# Reading an antibody interface on an SCO family protein

The target is an SCO family protein from Geodermatophilaceae: MRRLLLSAALAALVLTGCSSPDESATADGPPASVSADSGALRGLQLAVPLPRPEFTLTDDSGTAYDFLTETEGRPTFLFFGYTTCPDICPTTMADLAVAIRELPAELAGDVRVVFVTTDPATDTGPVLTEFLDHFDTDLPNGFVGLTGTLAEVEAAQRAAKVTVAQDMGRSHSASLQLYGPDDLARVIYVGGSSPDDIVHDLPLIM

The starting binder is an antibody Fv: VH: EVQLVESGGGVVQPGRSLRLSCAASGFTFKHFFMHWVRQAPGRGLEWVAVIDPDGSETHYVDSVKGRFTISRDNSKNTLYLQMNSLRAEDTAVYFCASNLNAFSLAIGYWGQGTLVTVSS VL: DIQMTQSPSSLSASVGDRVTITCRASQSIDDNLNWYQQKPGKAPNLLIFAADLLPSGVPSRFSGSGSGTEFTLTISSLQPEDFAAYYCLQFKKSPLTFGQGTRLEIK

Predicted complex (target, then binder):
Amino acid sequence: MRRLLLSAALAALVLTGCSSPDESATADGPPASVSADSGALRGLQLAVPLPRPEFTLTDDSGTAYDFLTETEGRPTFLFFGYTTCPDICPTTMADLAVAIRELPAELAGDVRVVFVTTDPATDTGPVLTEFLDHFDTDLPNGFVGLTGTLAEVEAAQRAAKVTVAQDMGRSHSASLQLYGPDDLARVIYVGGSSPDDIVHDLPLIM
Amino acid sequence: EVQLVESGGGVVQPGRSLRLSCAASGFTFKHFFMHWVRQAPGRGLEWVAVIDPDGSETHYVDSVKGRFTISRDNSKNTLYLQMNSLRAEDTAVYFCASNLNAFSLAIGYWGQGTLVTVSS
Amino acid sequence: DIQMTQSPSSLSASVGDRVTITCRASQSIDDNLNWYQQKPGKAPNLLIFAADLLPSGVPSRFSGSGSGTEFTLTISSLQPEDFAAYYCLQFKKSPLTFGQGTRLEIK
């Protein structure tokens, strides 16, 4: 916490992080294949990326929403959760809003956020609208809430490889997946992630 | 980087009590389900208990119900296991672990463990 | 409770061998199964998430398959560092239950 500790830690991080003095010379030589091995992502990286899932649900205005067609080619957060979730779901939505606001303006407009309810009996379109409106004010793209029949939501979870467990008498899951412009999720976020982790990773995926 | 560090293990006589602690860092502790898992010497892994993110719900393996209490202090990023009425069969390395998903029971991250020996 | 039956309990193999380890659940757990590797004196490490998802940093010679009640961990070409204990874990519902473990030893 003192200047000496911060200076030493910053100097060590700077020397370690950016002190490869020949990286400018190797940047002229080697192709971009080096960037994939940095281990720079802070979410759970997948060795075999997940393809963008195919499913159709109903958005919070009552319109059919084909997830693949509506989001393909764009950086997309796909989140499965429910509006009565006590902490992780509202915290995750707030963290996504922070991360998008931290982007350069030209990039922020590319990002999509899709919230799929795991509790469709409670989370109707108006309920989703009310919940999501807390977070997406002044963003270039509003957050999209998706609902449907329980069977349709369960099919979307399977398509997205989201595990559904019965724990403490609840049949829910919550996960956050980040799909890149190449239509692949290379990272997922388990539990709540800090805004710093998402802010760090999002530009690396775009 | 996720780090889980257990402490409080030791040698105790049967019938006595012991409290384990697990200090967590590198993640937002209050969002995670937390677990205790144990391994008797030369034996396999046994799940012991889980606690939800806000500490309101707990589950236990039958062999420890009524004797062990899992708890957490989210302001200190610390998980606890209170072990009462210890028996010889409770002798094990005790691992602190966290889930991978909110509301999922999938164990993702592990501490190094702390040894509890119950012997007379 | 959901019982997990893991087989074999021990296995001797040579470097370069293909190895398979199986877990059977007493009832359907969908894909709610993880695999863990544990080296002597160390904590377990996650090897396979959700039956078949391989985390980055786990060697590609490891793969998982199965759903419902039958699950398989495969090591396509065994390496010296793969001699360890392996466990499956169901997380469909509490109490969470591990398989009995498979000790993989050098032949």
């Amino acid at each position: 916490m003192r200047r000496l500790l911060l200076s030493a830690a910053l100097a060590a991080l700077v020397l370690t992080g950016c002190s490869s003095p020949d990286e400018s010379a190797t940047a002229d030589g080697p192709p971009a294949s080096v960037s994939a091995d940095s281990g720079a992502l802070r979410g759970l990286q997948l060795a075999v990326p997940l393809p963008r899932p195919e499913f159709t649900l109903t958005d919070d205005s009552g319109t059919a929403y084909d997830f693949l067609t509506e989001t393909e080619g764009r950086p997309t957060f796909l989140f499965f959760g429910y509006t009565t979730c006590p902490d992780i779901c509202p915290t995750t939505m707030a963290d996504l809003a922070v991360a998008i606001r931290e982007l350069p303006a030209e990039l922020a407009g590319d990002v999509r956020v899709v919230f799929v309810t795991t509790d469709p009996a409670t989370d109707t379109g108006p309920v989703l609208t009310e919940f999501l409106d807390h977070f997406d004010t002044d963003l270039p793209n509003g957050f999209v809430g998706l609902t449907g029949t329980l069977a349709e939501v369960e099919a979307a979870q399977r398509a997205a490889k989201v595990t559904v467990a019965q724990d403490m008498g609840r049949s829910h899951s919550a996960s956050l997946q980040l799909y890149g412009p190449d239509d692949l999720a290379r990272v997922i976020y388990v539990g709540g992630s800090s805004p710093d982790d998402i802010v760090h990773d999002l530009p690396l995926i775009m | 980087e996720v780090q889980l560090v257990e402490s409080g293990g030791g040698v105790v006589q049967p019938g006595r009590s012991l409290r384990l602690s697990c200090a967590a860092s590198g993640f937002t502790f209050k969002h995670f389900f937390m677990h205790w898992v144990r391994q008797a010497p030369g034996r396999g892994l046994e799940w012991v208990a889980v606690i939800d993110p806000d500490g309101s719900e707990t589950h236990y393996v039958d062999s420890v119900k009524g004797r062990f209490t899992i708890s957490r202090d989210n302001s200190k990023n610390t998980l606890y296991l209170q072990m009462n009425s210890l028996r010889a069969e409770d002798t094990a390395v005790y691992f602190c672990a966290s889930n991978l998903n909110a509301f999922s029971l999938a164990i993702g991250y592990w501490g190094q463990g702390t040894l509890v020996t119950v012997s007379s | 409770d959901i019982q997990m039956t893991q087989s074999p309990s021990s296995l001797s193999a040579s470097v370069g061998d293909r190895v398979t380890i199986t877990c059977r659940a007493s009832q359907s757990i969908d894909d709610n199964l993880n695999w863990y590797q544990q080296k002597p004196g160390k904590a377990p490490n996650l090897l396979i998430f959700a039956a078949d998802l391989l985390p980055s940093g786990v060697p590609s010679r490891f793969s998982g398959s199965g759903s419902g009640t039958e699950f398989t961990l495969t090591i396509s070409s065994l390496q010296p560092e793969d001699f360890a204990a392996y466990y499956c874990l169901q997380f469909k519902k509490s109490p969470l239950t591990f398989g009995q473990g498979t000790r993989l030893e050098i032949k």

Numbering runs sequentially along each chain, without an antibody numbering scheme. Residues labelled heavy or light belong to the binder. Nothing here has been assayed: every structure and every effect on binding is a model's prediction.

The site consists mostly of loops. Heavy CDR-H3 reaches target I88, A174 and V190, while heavy F33 and CDR-H2 gather around target M168. The light chain lies along target Q45 to L50 and K161 to Q166. Each mutant is built on and compared with the template, the best design so far.

## 1. Heavy H31→Y

If we introduce heavy H31→Y, we see looser predicted binding. In CDR-H1, the histidine hydrogen-bonds to target D87 and packs against I88 and T91. The mutant cannot be placed reliably, so we can only infer that the longer tyrosine fits this polar contact poorly. We keep histidine.

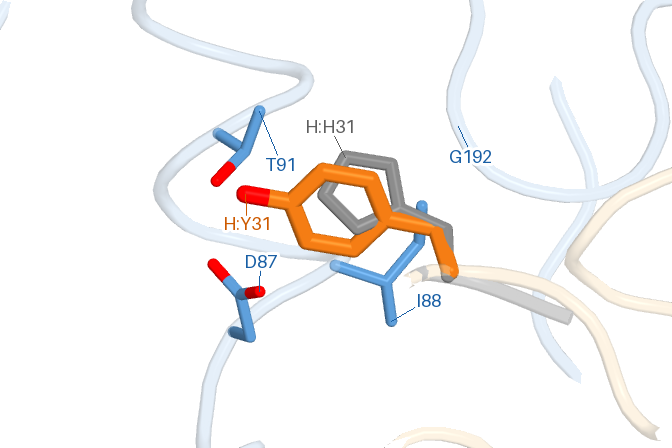
Heavy H31→Y laid onto the template's pose, with the old side chain gray, the new one orange, and target D87, I88 and T91 blue. The close-ups each come from a single predicted structure, whose polar contacts are dashed; a bond that most other predictions lack is treated as absent in the text.

## 2. Light S94→R

With light S94→R, predicted binding goes down against the template. This CDR-L3 serine has no persistent partner, and the mutant's pose is uncertain. A long, charged side chain may be hard to accommodate here, but no contact shows why. Serine stays.

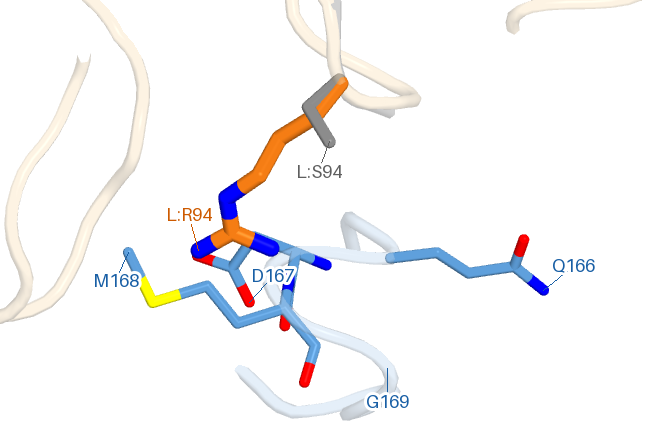
Light S94→R laid onto the template's pose, near target Q166, D167 and M168.

## 3. Light S56→Y

Carrying light S56→Y, the binder is impaired in predicted binding. The CDR-L2 serine rests against target Q45, and their backbones share a hydrogen bond. A bulky ring might disturb that close approach, although the mutant has no dependable pose to confirm it. The template stands.

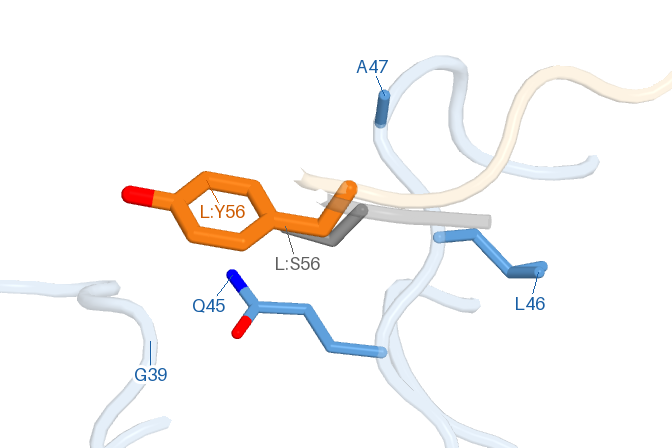
Light S56→Y beside target Q45, L46 and A47.

## 4. Heavy S104→R

After heavy S104→R, the computed affinity is far lower. The serine only grazes target T163, but it sits amid CDR-H3 residues that engage the target. The mutant's placement is unresolved, so crowding by arginine is just a plausible cause. We discard it.

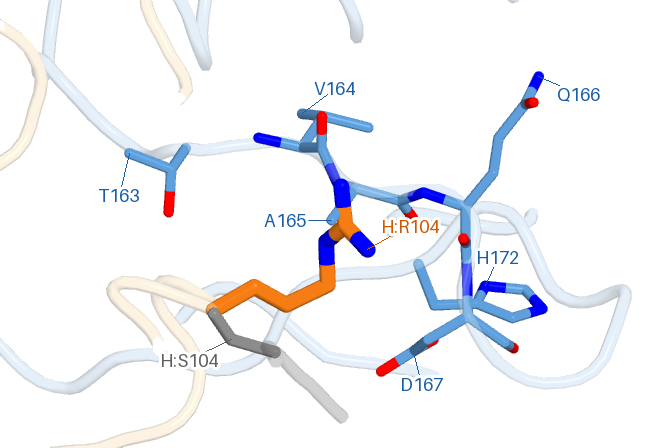
Heavy S104→R laid onto the template's pose, near target T163, A165 and H172.

## 5. Light F49→N

Light F49→N is expected to leave binding about as it is. This framework phenylalanine merely brushes target T163 and I188. The smaller, polar asparagine finds no lasting contact, and the pose moves. The ring apparently contributes little at this stage, but with nothing gained we retain it.

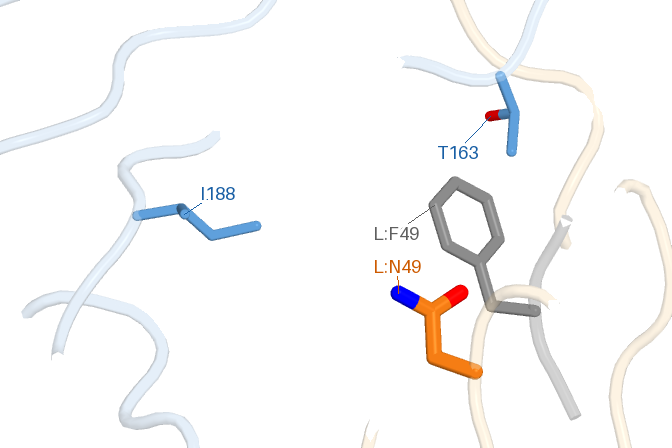
Light F49→N with target T163 and I188.

## 6. Heavy N101→I

If we introduce heavy N101→I, we see tighter predicted binding. Both side chains pack against target V190 from CDR-H3, but isoleucine offers valine a hydrocarbon surface in place of a polar amide, probably a better match. The pose also adjusts, bringing light F49 against target L46 and light L53 against target K161. This mutant becomes the template.

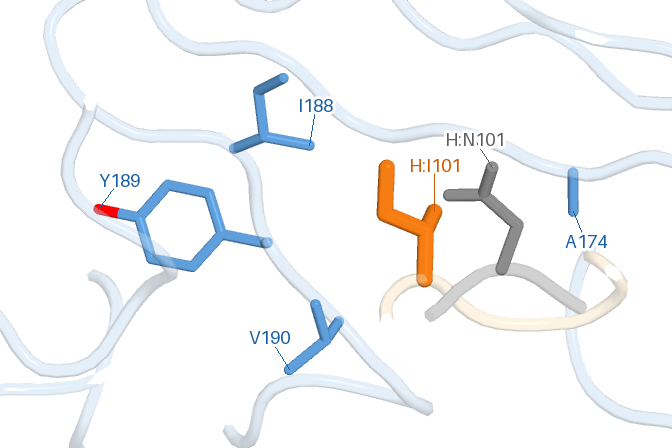
Heavy N101→I, with the old binder laid onto the new pose, near target I188, Y189 and V190.

## 7. Heavy F103→Y

With heavy F103→Y, predicted binding goes up sharply. In the template, this CDR-H3 phenylalanine lies against target I88 and S173. Tyrosine keeps I88 and trades S173 for A174. As the binder resettles, light A50 gains a backbone hydrogen bond to target K161, while heavy F32 leaves target V190.

The added hydroxyl has no evident hydrogen-bond partner, so the contacts do not fully explain so large a gain. We carry tyrosine forward.

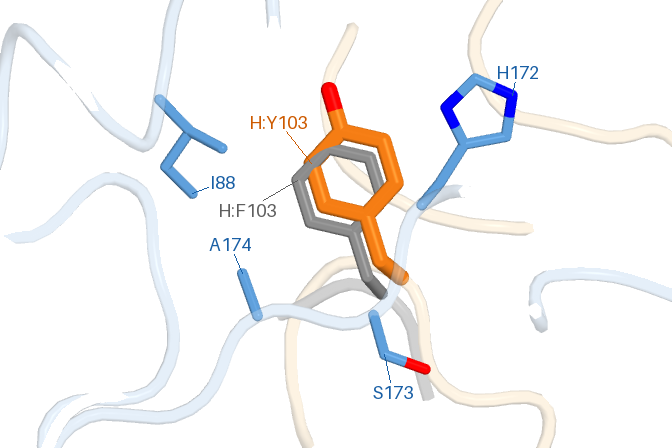
Heavy F103→Y among target I88, H172, S173 and A174.

## 8. Light F49→L and light S56→T

Carrying light F49→L and S56→T, the binder has weaker predicted binding than the template. Leucine loses the contact that the ring now makes with target L46. Threonine preserves serine's contacts and adds a hydrogen bond to the backbone of target Q45.

Light S94 also gains a hydrogen bond to target D167, but light A50 loses its bond to target K161 and light L53 leaves target L50. The losses seem to outweigh the gains, though we cannot blame either substitution alone. Neither is kept.

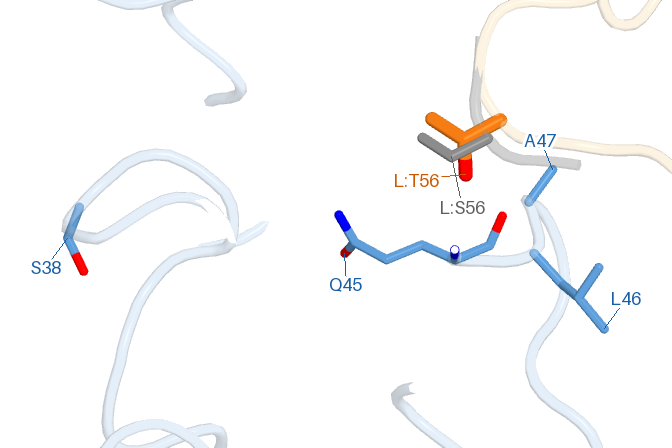
Light S56→T beside target Q45, L46 and A47.

## 9. Heavy A102→F

After heavy A102→F, the modelled affinity is much lower. This CDR-H3 alanine nestles against target G191 and forms a backbone hydrogen bond with V190. Phenylalanine gives up both and meets target S175, L176 and Y189 instead.

The binder shifts, gaining some contacts but separating heavy V50 from target M168 and light N32 from the backbone of target V164. The ring probably needs more room than the original arrangement allows. Alanine stays.

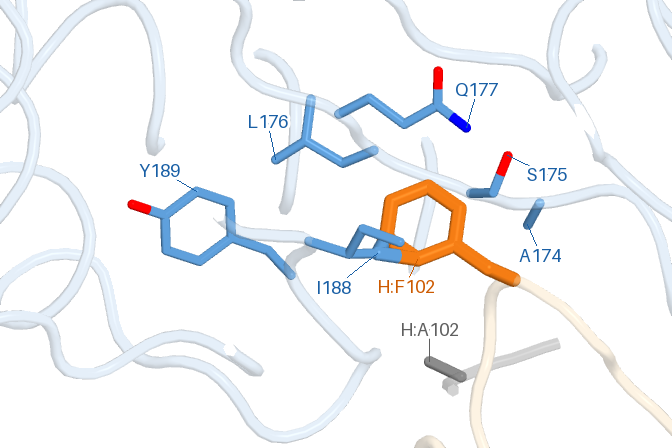
Heavy A102→F, with the old binder laid onto the new pose, near target S175, L176 and Y189.

## 10. Heavy E57→Y and light S56→M

Together, heavy E57→Y and light S56→M are expected to weaken binding. The CDR-H2 tyrosine touches target M168, as glutamate did. Methionine keeps serine's contacts with target Q45 and also reaches A47.

In the altered pose, heavy D52 and D54 form salt bridges with target R170, but heavy V50 and H59 both leave target M168. Exposed salt bridges may be poor compensation for less packing around a methionine. The substitutions' separate effects are unknown, and we drop both.

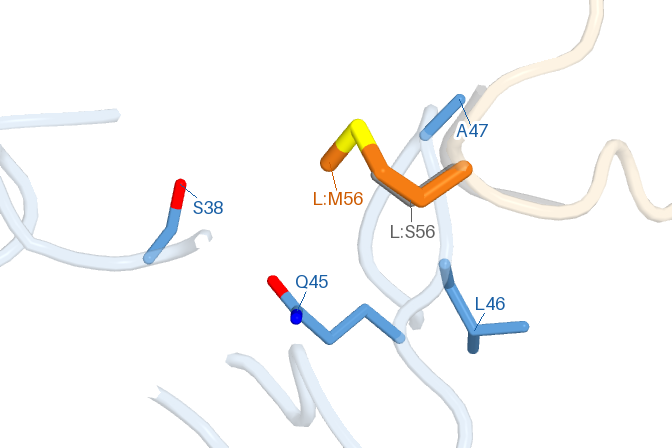
Light S56→M beside target Q45, L46 and A47.

## 11. Heavy I101→L

If we introduce heavy I101→L, we see looser predicted binding. Leucine still meets target V190, though the pose changes. Since both side chains are hydrophobic and equal in size, shape is the likely difference: isoleucine branches nearer the backbone. We keep isoleucine.

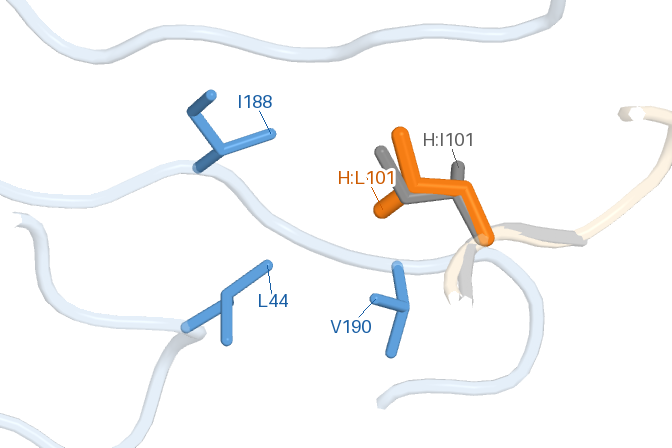
Heavy I101→L, with the old binder laid onto the new pose, near target L44, I188 and V190.

## 12. Heavy A102→V and light P55→L

With heavy A102→V and light P55→L, predicted binding falls below the template's. Valine touches target V190 but loses alanine's backbone bond to it and the contact with G191. In CDR-L2, proline only skims target Q45 and A47, whereas leucine reaches L44. Light A50 also loses its bond to target K161.

The lost V190 bond echoes the phenylalanine mutant and suggests limited room at heavy 102, although removing proline could matter too. Both substitutions are set aside.

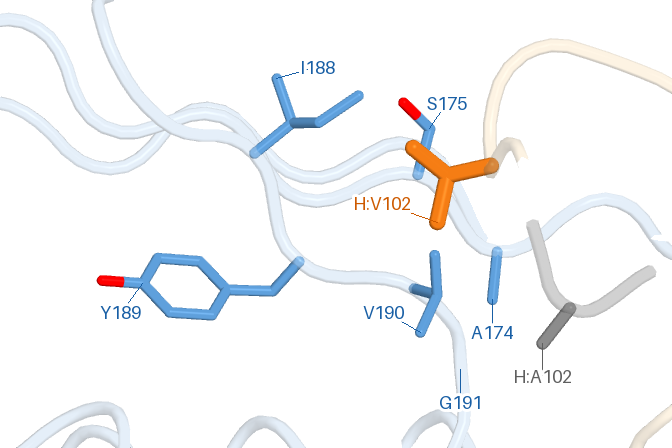
Heavy A102→V, with the old binder laid onto the new pose, near target A174, V190 and G191.

## 13. Light L53→V and light K92→R

Carrying light L53→V and K92→R, the binder is improved in predicted binding. The smaller valine maintains CDR-L2 packing against target L50 and K161. In CDR-L3, arginine preserves lysine's hydrogen bonds to the backbones of target V164 and Q166, and its broad tip may account for new packing against Q166.

Elsewhere, light D30 gains a salt bridge with target R158, and light S94 a hydrogen bond to target D167. Adding contacts while keeping existing ones probably explains the gain, but the credit belongs to the pair. Both enter the template.

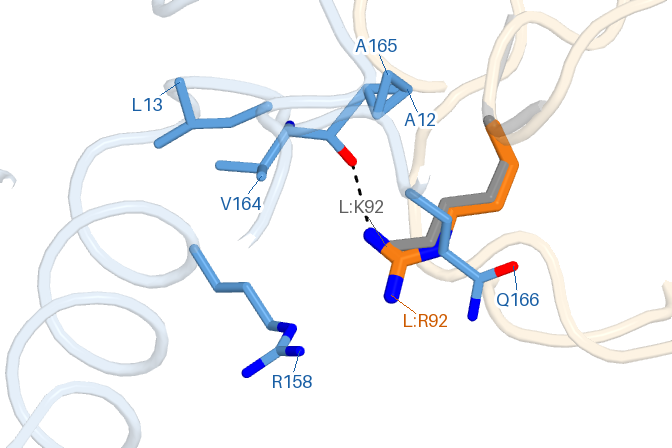
Light K92→R, with the old binder laid onto the new pose, near target R158, V164 and Q166.

## 14. Heavy Y103→R

After heavy Y103→R, the computed affinity is lower. In this template, tyrosine packs against target I88 and H172 and shares a backbone hydrogen bond with H172. Arginine keeps that bond and adds one to target Y82, but loses the packing. A ring seems to suit this surface better than a flexible, charged chain, so tyrosine remains.

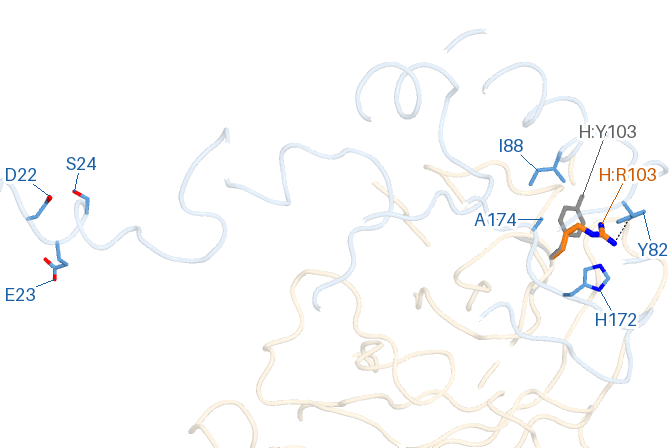
Heavy Y103→R among target Y82, I88 and H172.

## 15. Light D30→E

Light D30→E is expected to leave binding essentially unchanged. Either acid in CDR-L1 rests against target R158 and forms a salt bridge with it, suggesting that the extra length is tolerated. The pose shifts, and heavy A102 meets target G191 while heavy Y103 gains a backbone bond to target S171, without clear benefit. We keep aspartate.

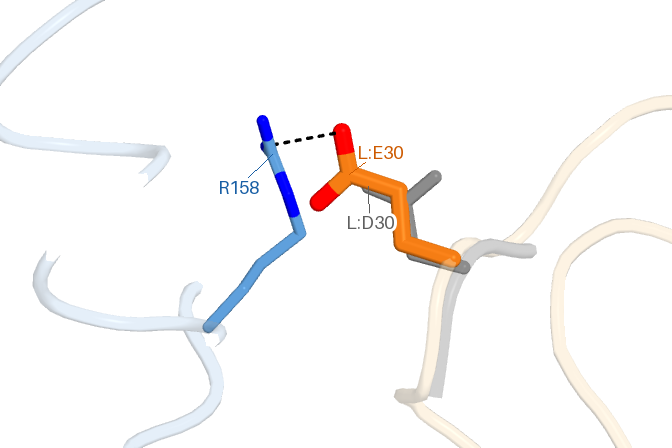
Light D30→E with target R158.

## The resulting design

The best design overall is: VH: EVQLVESGGGVVQPGRSLRLSCAASGFTFKHFFMHWVRQAPGRGLEWVAVIDPDGSETHYVDSVKGRFTISRDNSKNTLYLQMNSLRAEDTAVYFCASNLIAYSLAIGYWGQGTLVTVSS VL: DIQMTQSPSSLSASVGDRVTITCRASQSIDDNLNWYQQKPGKAPNLLIFAADVLPSGVPSRFSGSGSGTEFTLTISSLQPEDFAAYYCLQFRKSPLTFGQGTRLEIK

It carries heavy N101→I and F103→Y with light L53→V and K92→R. It is predicted to bind far better than the starting antibody, and its interface is modelled with confidence.

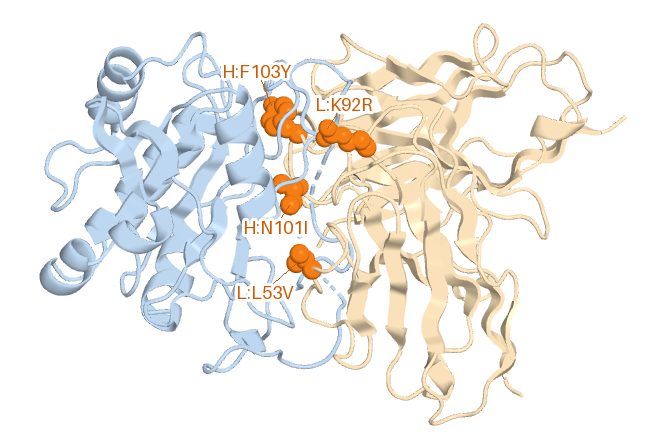
The final complex, with the target pale blue, the binder pale orange, and side chains that differ from the start as orange spheres.

## What this target wants

In CDR-H3, the predictions favor isoleucine at heavy 101 against target V190 and tyrosine at heavy 103 against target I88 and H172. Between them, they favor a small alanine whose backbone can bond with target A174 and V190. The final model also surrounds target M168 with heavy F33, V50, E57, H59 and L105, and pairs heavy H31 with target D87.

On the light chain, the predictions favor V53 and R92 together, valine for packing and arginine for the target's V164 to Q166 loop. Either acid serves at light 30 opposite target R158, while light D31 and D52 pair with target K161. Light L54 and S56 hold target A47 and Q45 backbone to backbone.

The predictions disfavor large side chains at heavy 102, arginine at heavy 103, heavy 104 or light 94, and tyrosine at heavy 31 or light 56, though several of those mutants have uncertain poses. They also caution against trading established packing or backbone hydrogen bonds for new contacts.